# Minibinder variants against a Priestia methyltransferase

Target, a class I SAM-dependent methyltransferase from Priestia, or possibly one domain of it: MKLSVKWVEQDCTQFDLKVKSDFIYIVGNSFQHFLTNEKQHAFLSGVYTHLNDGGIFIIGIRFPSIEELTSTEAEKYWKSYQDADTGYTTEVYISSHYDAIKQVQHNLTTRKIRDYDKTIIKEITTKIDLRYTFPKEMEHLLTRSGFMITSVYGD

Starting design, an 86-residue minibinder: GDDNFEILEIEDEDDGNVLEIKYDDREPVRISIDELLELFPNRRDGIRLLVIFIVDGEAVAVLITIDEDGNITLEVARSDFDDDDN

A model of the two together, with the target as the first chain:
């Protein structure tokens, strides 16, 4: 079996691969990164046009816990690790806030880097916004986009 | 760049060929070639898969073609969502 890789630059938000696929898989919970109805619809429409007759489309959504739906922006310690080259310690803190109207979870990750004297020498904050799509909502989105739902699996 | 993305073929002793696709420090995606061939037994000119990663304003699409001889070709396309504003 031979494996080759070809790098292609193309805009994935309105992708046109000029070929149809038999199997389309959205990795993990990647659909959560589409924050608006317009982007969700545009993406699903693109998938529909790229799928062969008899093809299979698999998409996953994460069902949020009650804690996640009621979350506040309380910063919590998560973990620490040490850089083997410098000996510096990085402490990781997380906080999240849920916007129930937009169905968006706003996540902040703060990394505090300390030197040998435990003095903070650097602080980095990363923001990730994730939209929940609930199971019945997803059924409507998929059906509206022309898909027939054949199986639903839960963990 | 392009070195955030690793594409490996890993063969388990008890399983068939498995493609492992890693992006940055994300959990890898494992795709069983044998299971794919079982899902589409009537594809005479091969099987085409599209695997999509969307993380932090970046979208990466991996187009995988398995031809009739079992040769695997991957084409990787990437863009970010900021291109929608232009």
């Amino acid at each position: 079996m031979k494996l080759s890789v070809k790098w292609v630059e193309q805009d994935c938000t309105q992708f046109d691969l000029k070929v149809k696929s038999d199997f389309i898989y959205i990795v993990g919970n990647s659909f959560q990164h589409f924050l608006t109805n317009e982007k969700q619809h545009a993406f699903l429409s693109g998938v529909y046009t790229h799928l062969n007759d008899g093809g299979i489309f698999i998409i996953g959504i994460r069902f949020p816990s009650i804690e996640e739906l009621t979350s506040t922006e309380a910063e919590k310690y998560w973990k620490s690790y040490q850089d083997a080259d410098t000996g510096y310690t990085t402490e990781v803190y997380i906080s999240s806030h849920y916007d129930a109207i937009k169905q968006v979870q706003h996540n902040l990750t703060t990394r505090k880097i300390r030197d040998y004297d435990k003095t903070i020498i650097k602080e980095i904050t990363t923001k990730i916004d994730l939209r929940y799509t609930f199971p019945k909502e997803m059924e409507h989105l998929l059906t509206r986009s022309g898909f027939m739902i054949t199986s639903v699996y839960g963990d | 760049g392009d070195d955030n993305f690793e594409i490996l073929e890993i063969e388990d002793e008890d399983d068939g060929n498995v493609l492992e696709i890693k992006y940055d420090d994300r959990e890898p995606v494992r795709i069983s070639i044998d299971e794919l061939l079982e899902l589409f037994p009537n594809r005479r000119d091969g099987i085409r898969l599209l695997v999509i990663f969307i993380v932090d304003g970046e979208a990466v699409a991996v187009l995988i073609t398995i031809d009739e001889d079992g040769n695997i070709t991957l084409e990787v396309a990437r863009s970010d969502f900021d291109d929608d504003d232009n």

The site had two main parts. The binder's fourth strand paired with the target strand running from F23 to V27, while its sixth strand paired with the target's N-terminal stretch from K2 to V8. Binder side chains met mostly hydrophobic target residues, including W7, F15 and F23, with the acidic D22 at one edge.

All structures and outcomes here came from computation, and none was measured. Each variant was built on the running best, initially the starting design, and compared with it. Changes refer to binder residues.

## D2→L

Binder D2, in a loop, had no stable contact with the target. Leucine there left predicted binding essentially unchanged, and the change was not kept. L2 reached target W7, but a contact from a probably mobile chain end may be worth little.

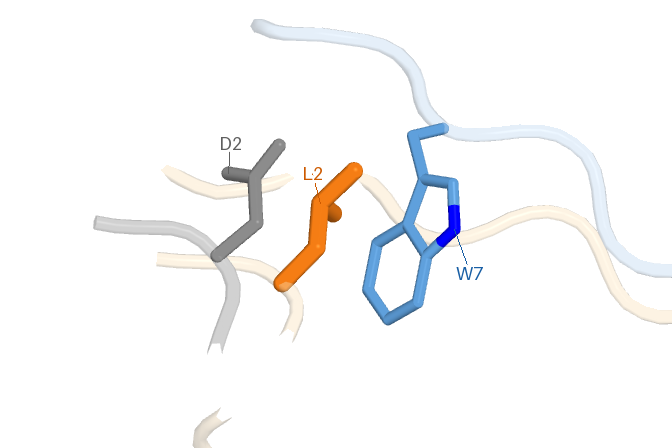
D2→L beside target W7, with the old side chain in gray, the new one in orange and target residues in blue. These views use one predicted model apiece and draw its polar contacts as dashes; the description keeps to bonds found in a majority of the models.

## R43→D/F53→Y

Binder R43 formed a salt bridge from its loop to target D22, and F53, on the fourth strand, lay against target V27. The variant was about level with the running best by the score and was set aside. D43 lost contact with the target, Y53 still met V27, and binder I33 picked up target M1. The salt bridge seemed dispensable, though the other differences could have masked its loss.

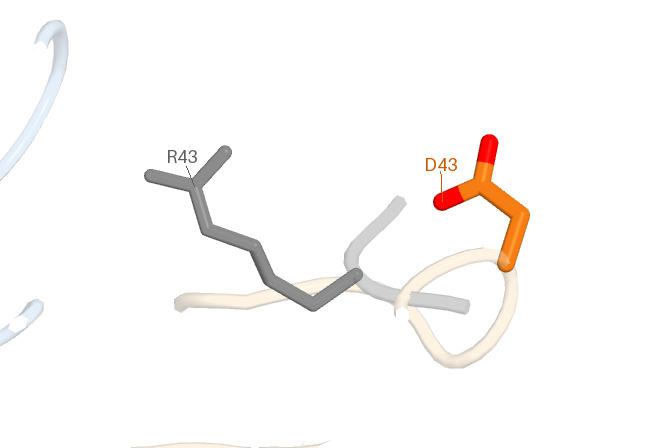
R43→D, with the old binder laid onto the new pose and no target residue near enough to draw.

## L63→I

On the binder's fifth strand, L63 touched target V19. Isoleucine was predicted to weaken binding, so leucine stayed. I63 met target L17 instead, and binder I54 lost a backbone hydrogen bond to target H33, although new contacts appeared elsewhere. Branching nearer the backbone may have suited this spot less well.

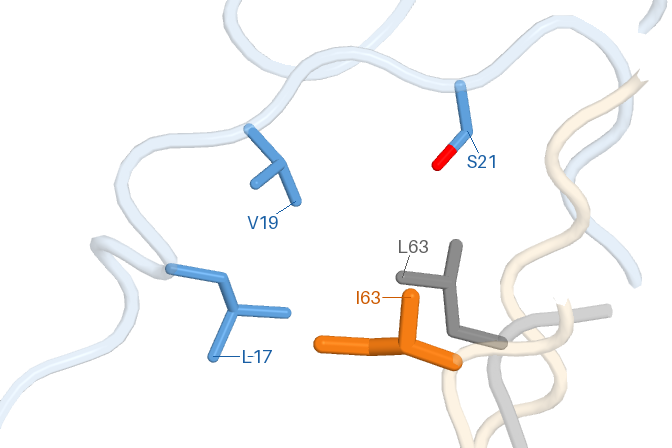
L63→I with target L17, V19 and S21.

## L50→P/E75→D

Binder L50, in the middle of the fourth strand, nestled against target F15, L17 and I24, and its backbone bonded to target F23 and Y25. E75, on the sixth strand, touched target K6. This variant was far less likely to bind, by the model, and was dropped. It could not be placed reliably on the target. Proline lacks the amide hydrogen needed for strand pairing and was the likelier cause, but neither change was tested alone.

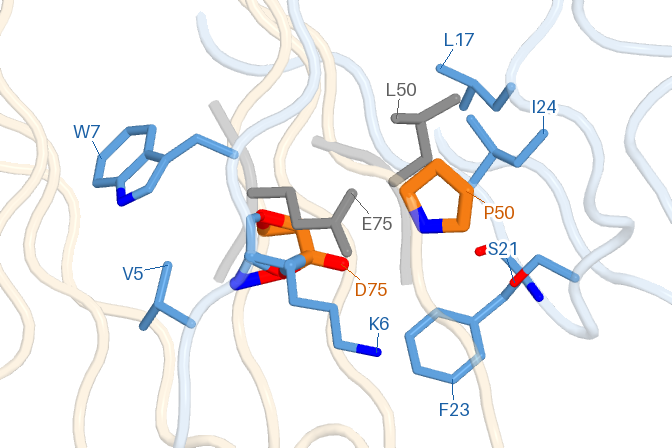
L50→P/E75→D with target residues including K6, W7, L17, F23 and I24.

## R48→F

Binder R48, on the fourth strand, lay along target V19 and S21 and made backbone hydrogen bonds with target D22 and F23. Phenylalanine was expected to reduce affinity and was rejected. The model found no dependable binding position. Phenylalanine can make the same backbone bonds, so the side chain probably mattered: this partly polar edge may suit a long, flexible, charged residue better than a rigid ring.

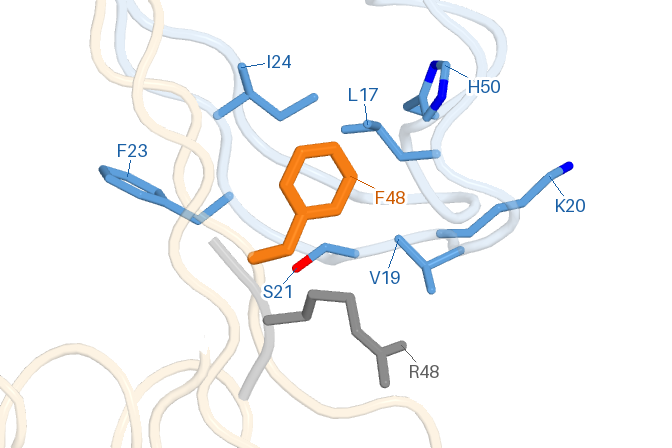
R48→F with target residues including V19, K20, S21 and F23.

## D2→N

Binder D2, which had no lasting target contact, became its neutral counterpart. Predicted affinity hardly moved, and aspartate was retained. Like leucine, asparagine reached target W7, again suggesting that this contact counted for little.

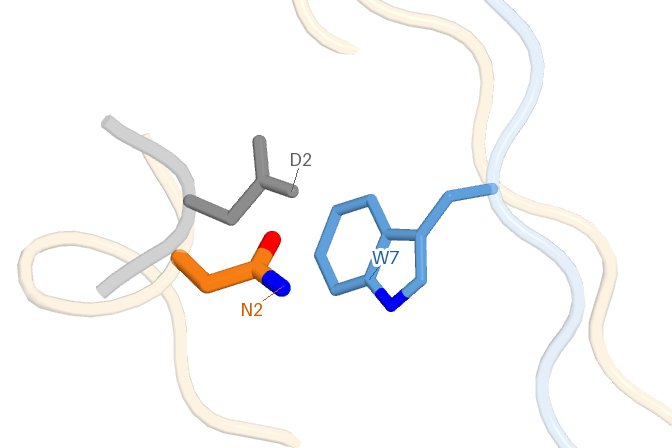
D2→N beside target W7.

## I33→D

Binder I33, in the first helix, only grazed target M1. With aspartate, the design was predicted to bind much more weakly and was discarded. No reliable pose emerged. So slight a contact did not explain the loss; isoleucine may have supported the binder's own core, where a charge would be costly.

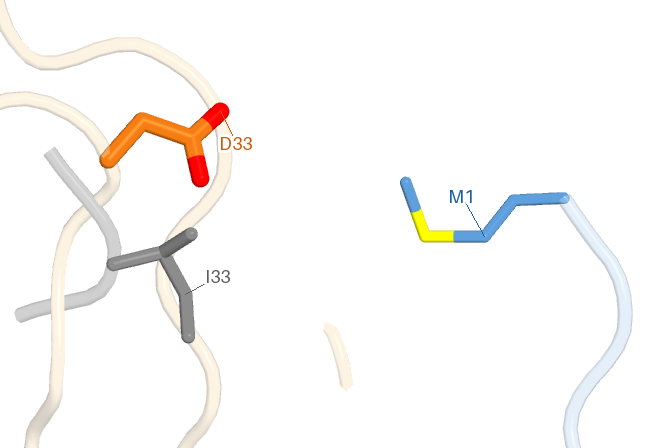
I33→D near target M1.

## L50→Y/I72→W

Binder L50 sat against target F15, L17 and I24 within the strand pairing. I72, on the sixth strand, touched target M1 and L3 and paired with target K2 and S4. The variant was far inferior by the score and was not kept. Its placement on the target was uncertain. Either large ring could have crowded the paired strands, and their effects could not be separated.

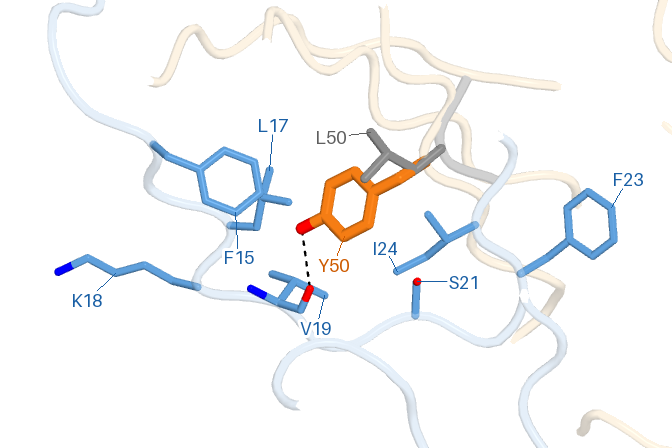
L50→Y with target residues including F15, L17, F23 and I24.

## L50→D/L74→Y

Aspartate replaced binder L50 against target F15, L17 and I24. Tyrosine replaced L74, on the sixth strand, which touched target L3 and paired with target S4 and K6. Binding was predicted to stay about the same, and the running best stood.

The pose shifted. D50 kept the backbone bonds to target F23 and Y25, still touched I24 and added a hydrogen bond to S21, while Y74 had no persistent target contact. Position 50 may therefore have needed intact pairing and modest size more than hydrophobicity, though every change there came with a second one.

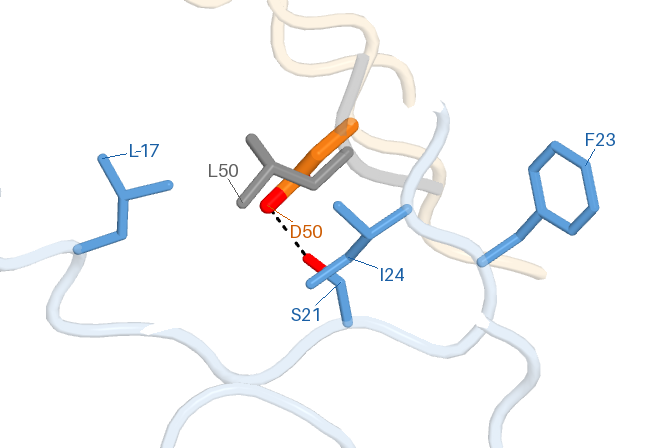
L50→D with target L17, S21, F23 and I24, the old binder laid onto the new pose.

## F40→R

Binder F40, in the loop after the first helix, rested against target D22, F23 and I56. Arginine was predicted to strengthen binding, and this variant became the running best.

R40 still lay against target D22 and F23 and now formed a salt bridge with D22. Binder L39 and I47 also gained contact with target F23, while R43 stopped resting against D22. Arginine probably suited this boundary because its aliphatic stem could cover a ring while its charged tip met an acid.

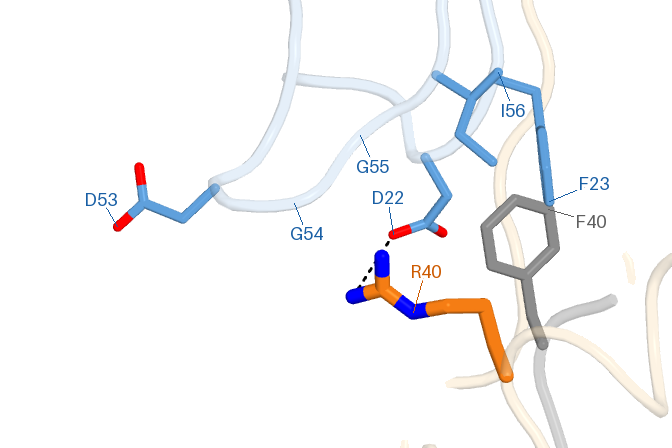
F40→R with target residues including D22, F23, D53 and I56.

## L36→I/F81→L

Binder L36, in the first helix, touched target F23, and F81, in the C-terminal loop, met target H33 and F34. The pair of changes was expected to reduce affinity and was not adopted. I36 kept its contact with F23, but L81 only brushed its neighbours, and binder I47 came away from target F23. Losing a ring beside two target rings was a plausible cause, although I36 could have contributed.

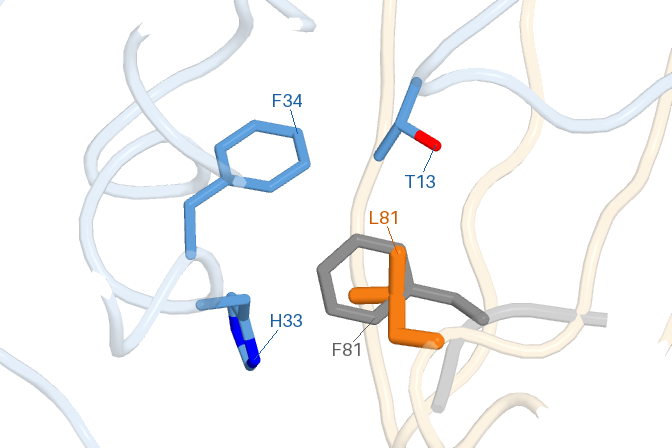
F81→L with target T13, H33 and F34.

## R48→Q/F53→L

Both changes fell on the binder's fourth strand, where R48 ran along target V19 and S21 and F53 covered target V27. The model rated the variant much less likely to bind, so both original residues stayed. It gave no trustworthy pose. Together with R48→F, this suggested a preference for arginine at 48, but the smaller side chain at 53 might also have been responsible.

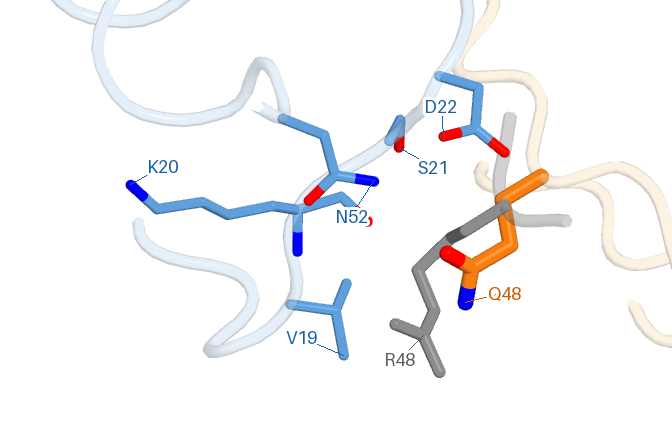
R48→Q with target V19, K20, S21, D22 and N52.

## F5→L/D83→G

Binder F5, on the first strand, touched target W7, and D83, near the C terminus, touched target L35. The variant was superior by the score and took over as the running best, carrying R40 with it.

L5 kept the contact with W7. G83 formed a backbone hydrogen bond with target L35, and binder D84 settled against that residue. Glycine's flexibility may have let the tail approach more closely, but neither change could be credited alone.

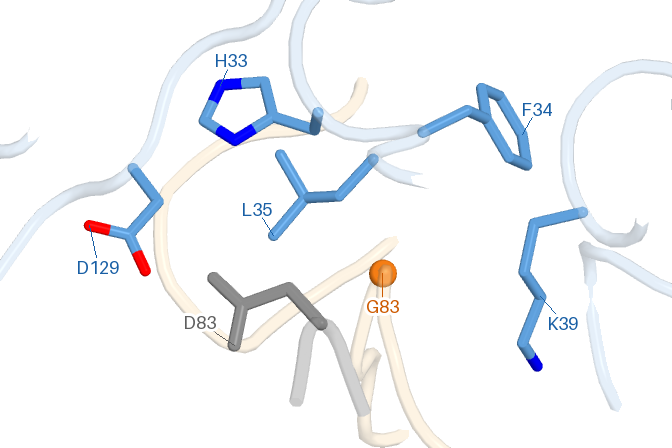
D83→G with target residues including H33, F34, L35 and K39.

## L49→I

Binder L49, on the fourth strand, lay against target F23. Isoleucine made no appreciable difference to predicted binding and was not carried forward. I49 reached both target F23 and Y25, but binder I52 lost target I26 and hydrogen bonds to target V27 and H33 disappeared. The gains and losses may have cancelled.

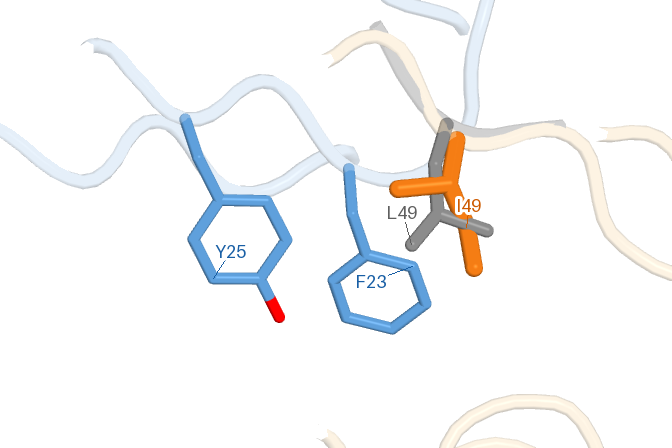
L49→I with target F23 and Y25.

## N42→D/L74→A

Binder N42, in a loop, had no regular target contact. L74 touched target L3 and V5 and paired with target S4 and K6. This variant was predicted to bind more tightly and became the running best.

D42 also stayed clear of the target. A74 kept only the backbone bond to K6, and binder I72 lost its pairing with target K2 and S4. Meanwhile, binder R40 gained a hydrogen bond to the backbone of target D53. These contacts did not clearly explain the gain. Alanine may have relieved crowding, or aspartate may have steadied the loop holding R40.

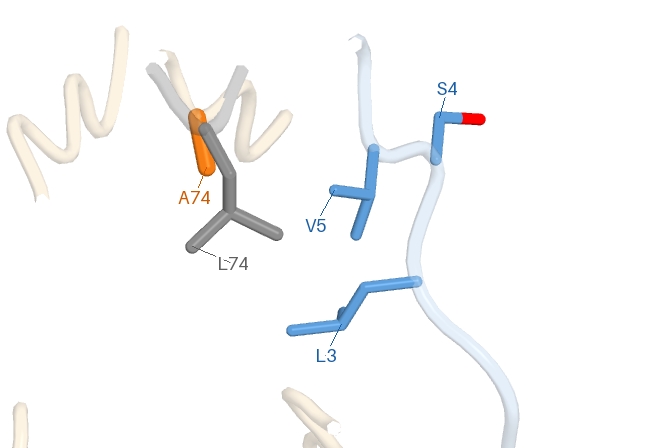
L74→A with target L3, S4 and V5.

## The final design

The overall best carried F5→L, F40→R, N42→D, L74→A and D83→G. It was predicted to bind far more tightly than the starting design, with a confidently modelled interface.

Final sequence: GDDNLEILEIEDEDDGNVLEIKYDDREPVRISIDELLELRPDRRDGIRLLVIFIVDGEAVAVLITIDEDGNITAEVARSDFDGDDN

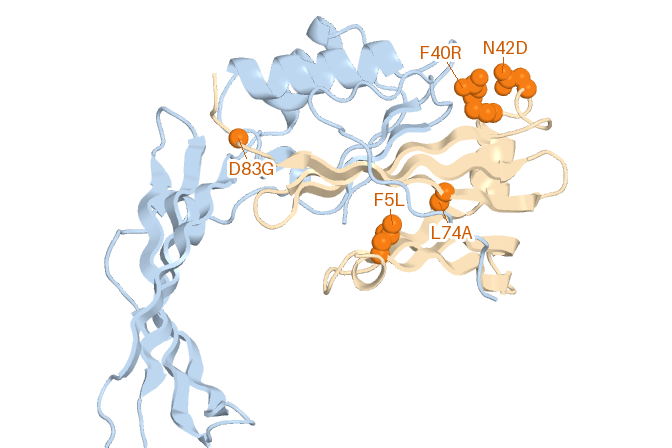
The whole final complex, with the target in pale blue, the binder in pale orange and side chains that differ from the start as orange spheres.

## What the predictions favor

The predictions favored an unbroken pairing of binder R48, L50 and I52 with the target from D22 to V27. Hydrophobic side chains at binder 50, 52 and 54 covered target F15, I24, I26 and F34, though aspartate at 50 was tolerated in one shifted pose. Target F23 was surrounded by aliphatic residues at binder 36, 39, 47 and 49.

At the polar edge, arginine was preferred at binder 48 and 40. In the final model, R40 lay on target F23 and hydrogen-bonded to the target's N52–G54 loop, while R43 supplied the salt bridge to D22. Leucine was preferred to isoleucine at binder 63. Paired changes gave weaker support for phenylalanine at 81, alanine at 74 and glycine at 83. Full pairing with the target's first few residues appeared unnecessary.

The predictions argued against aspartate at binder 33 and phenylalanine at 48 and, less directly, against proline at 50 or large rings at 50 and 72 together. Reaching target W7 from position 2 brought no predicted benefit by itself.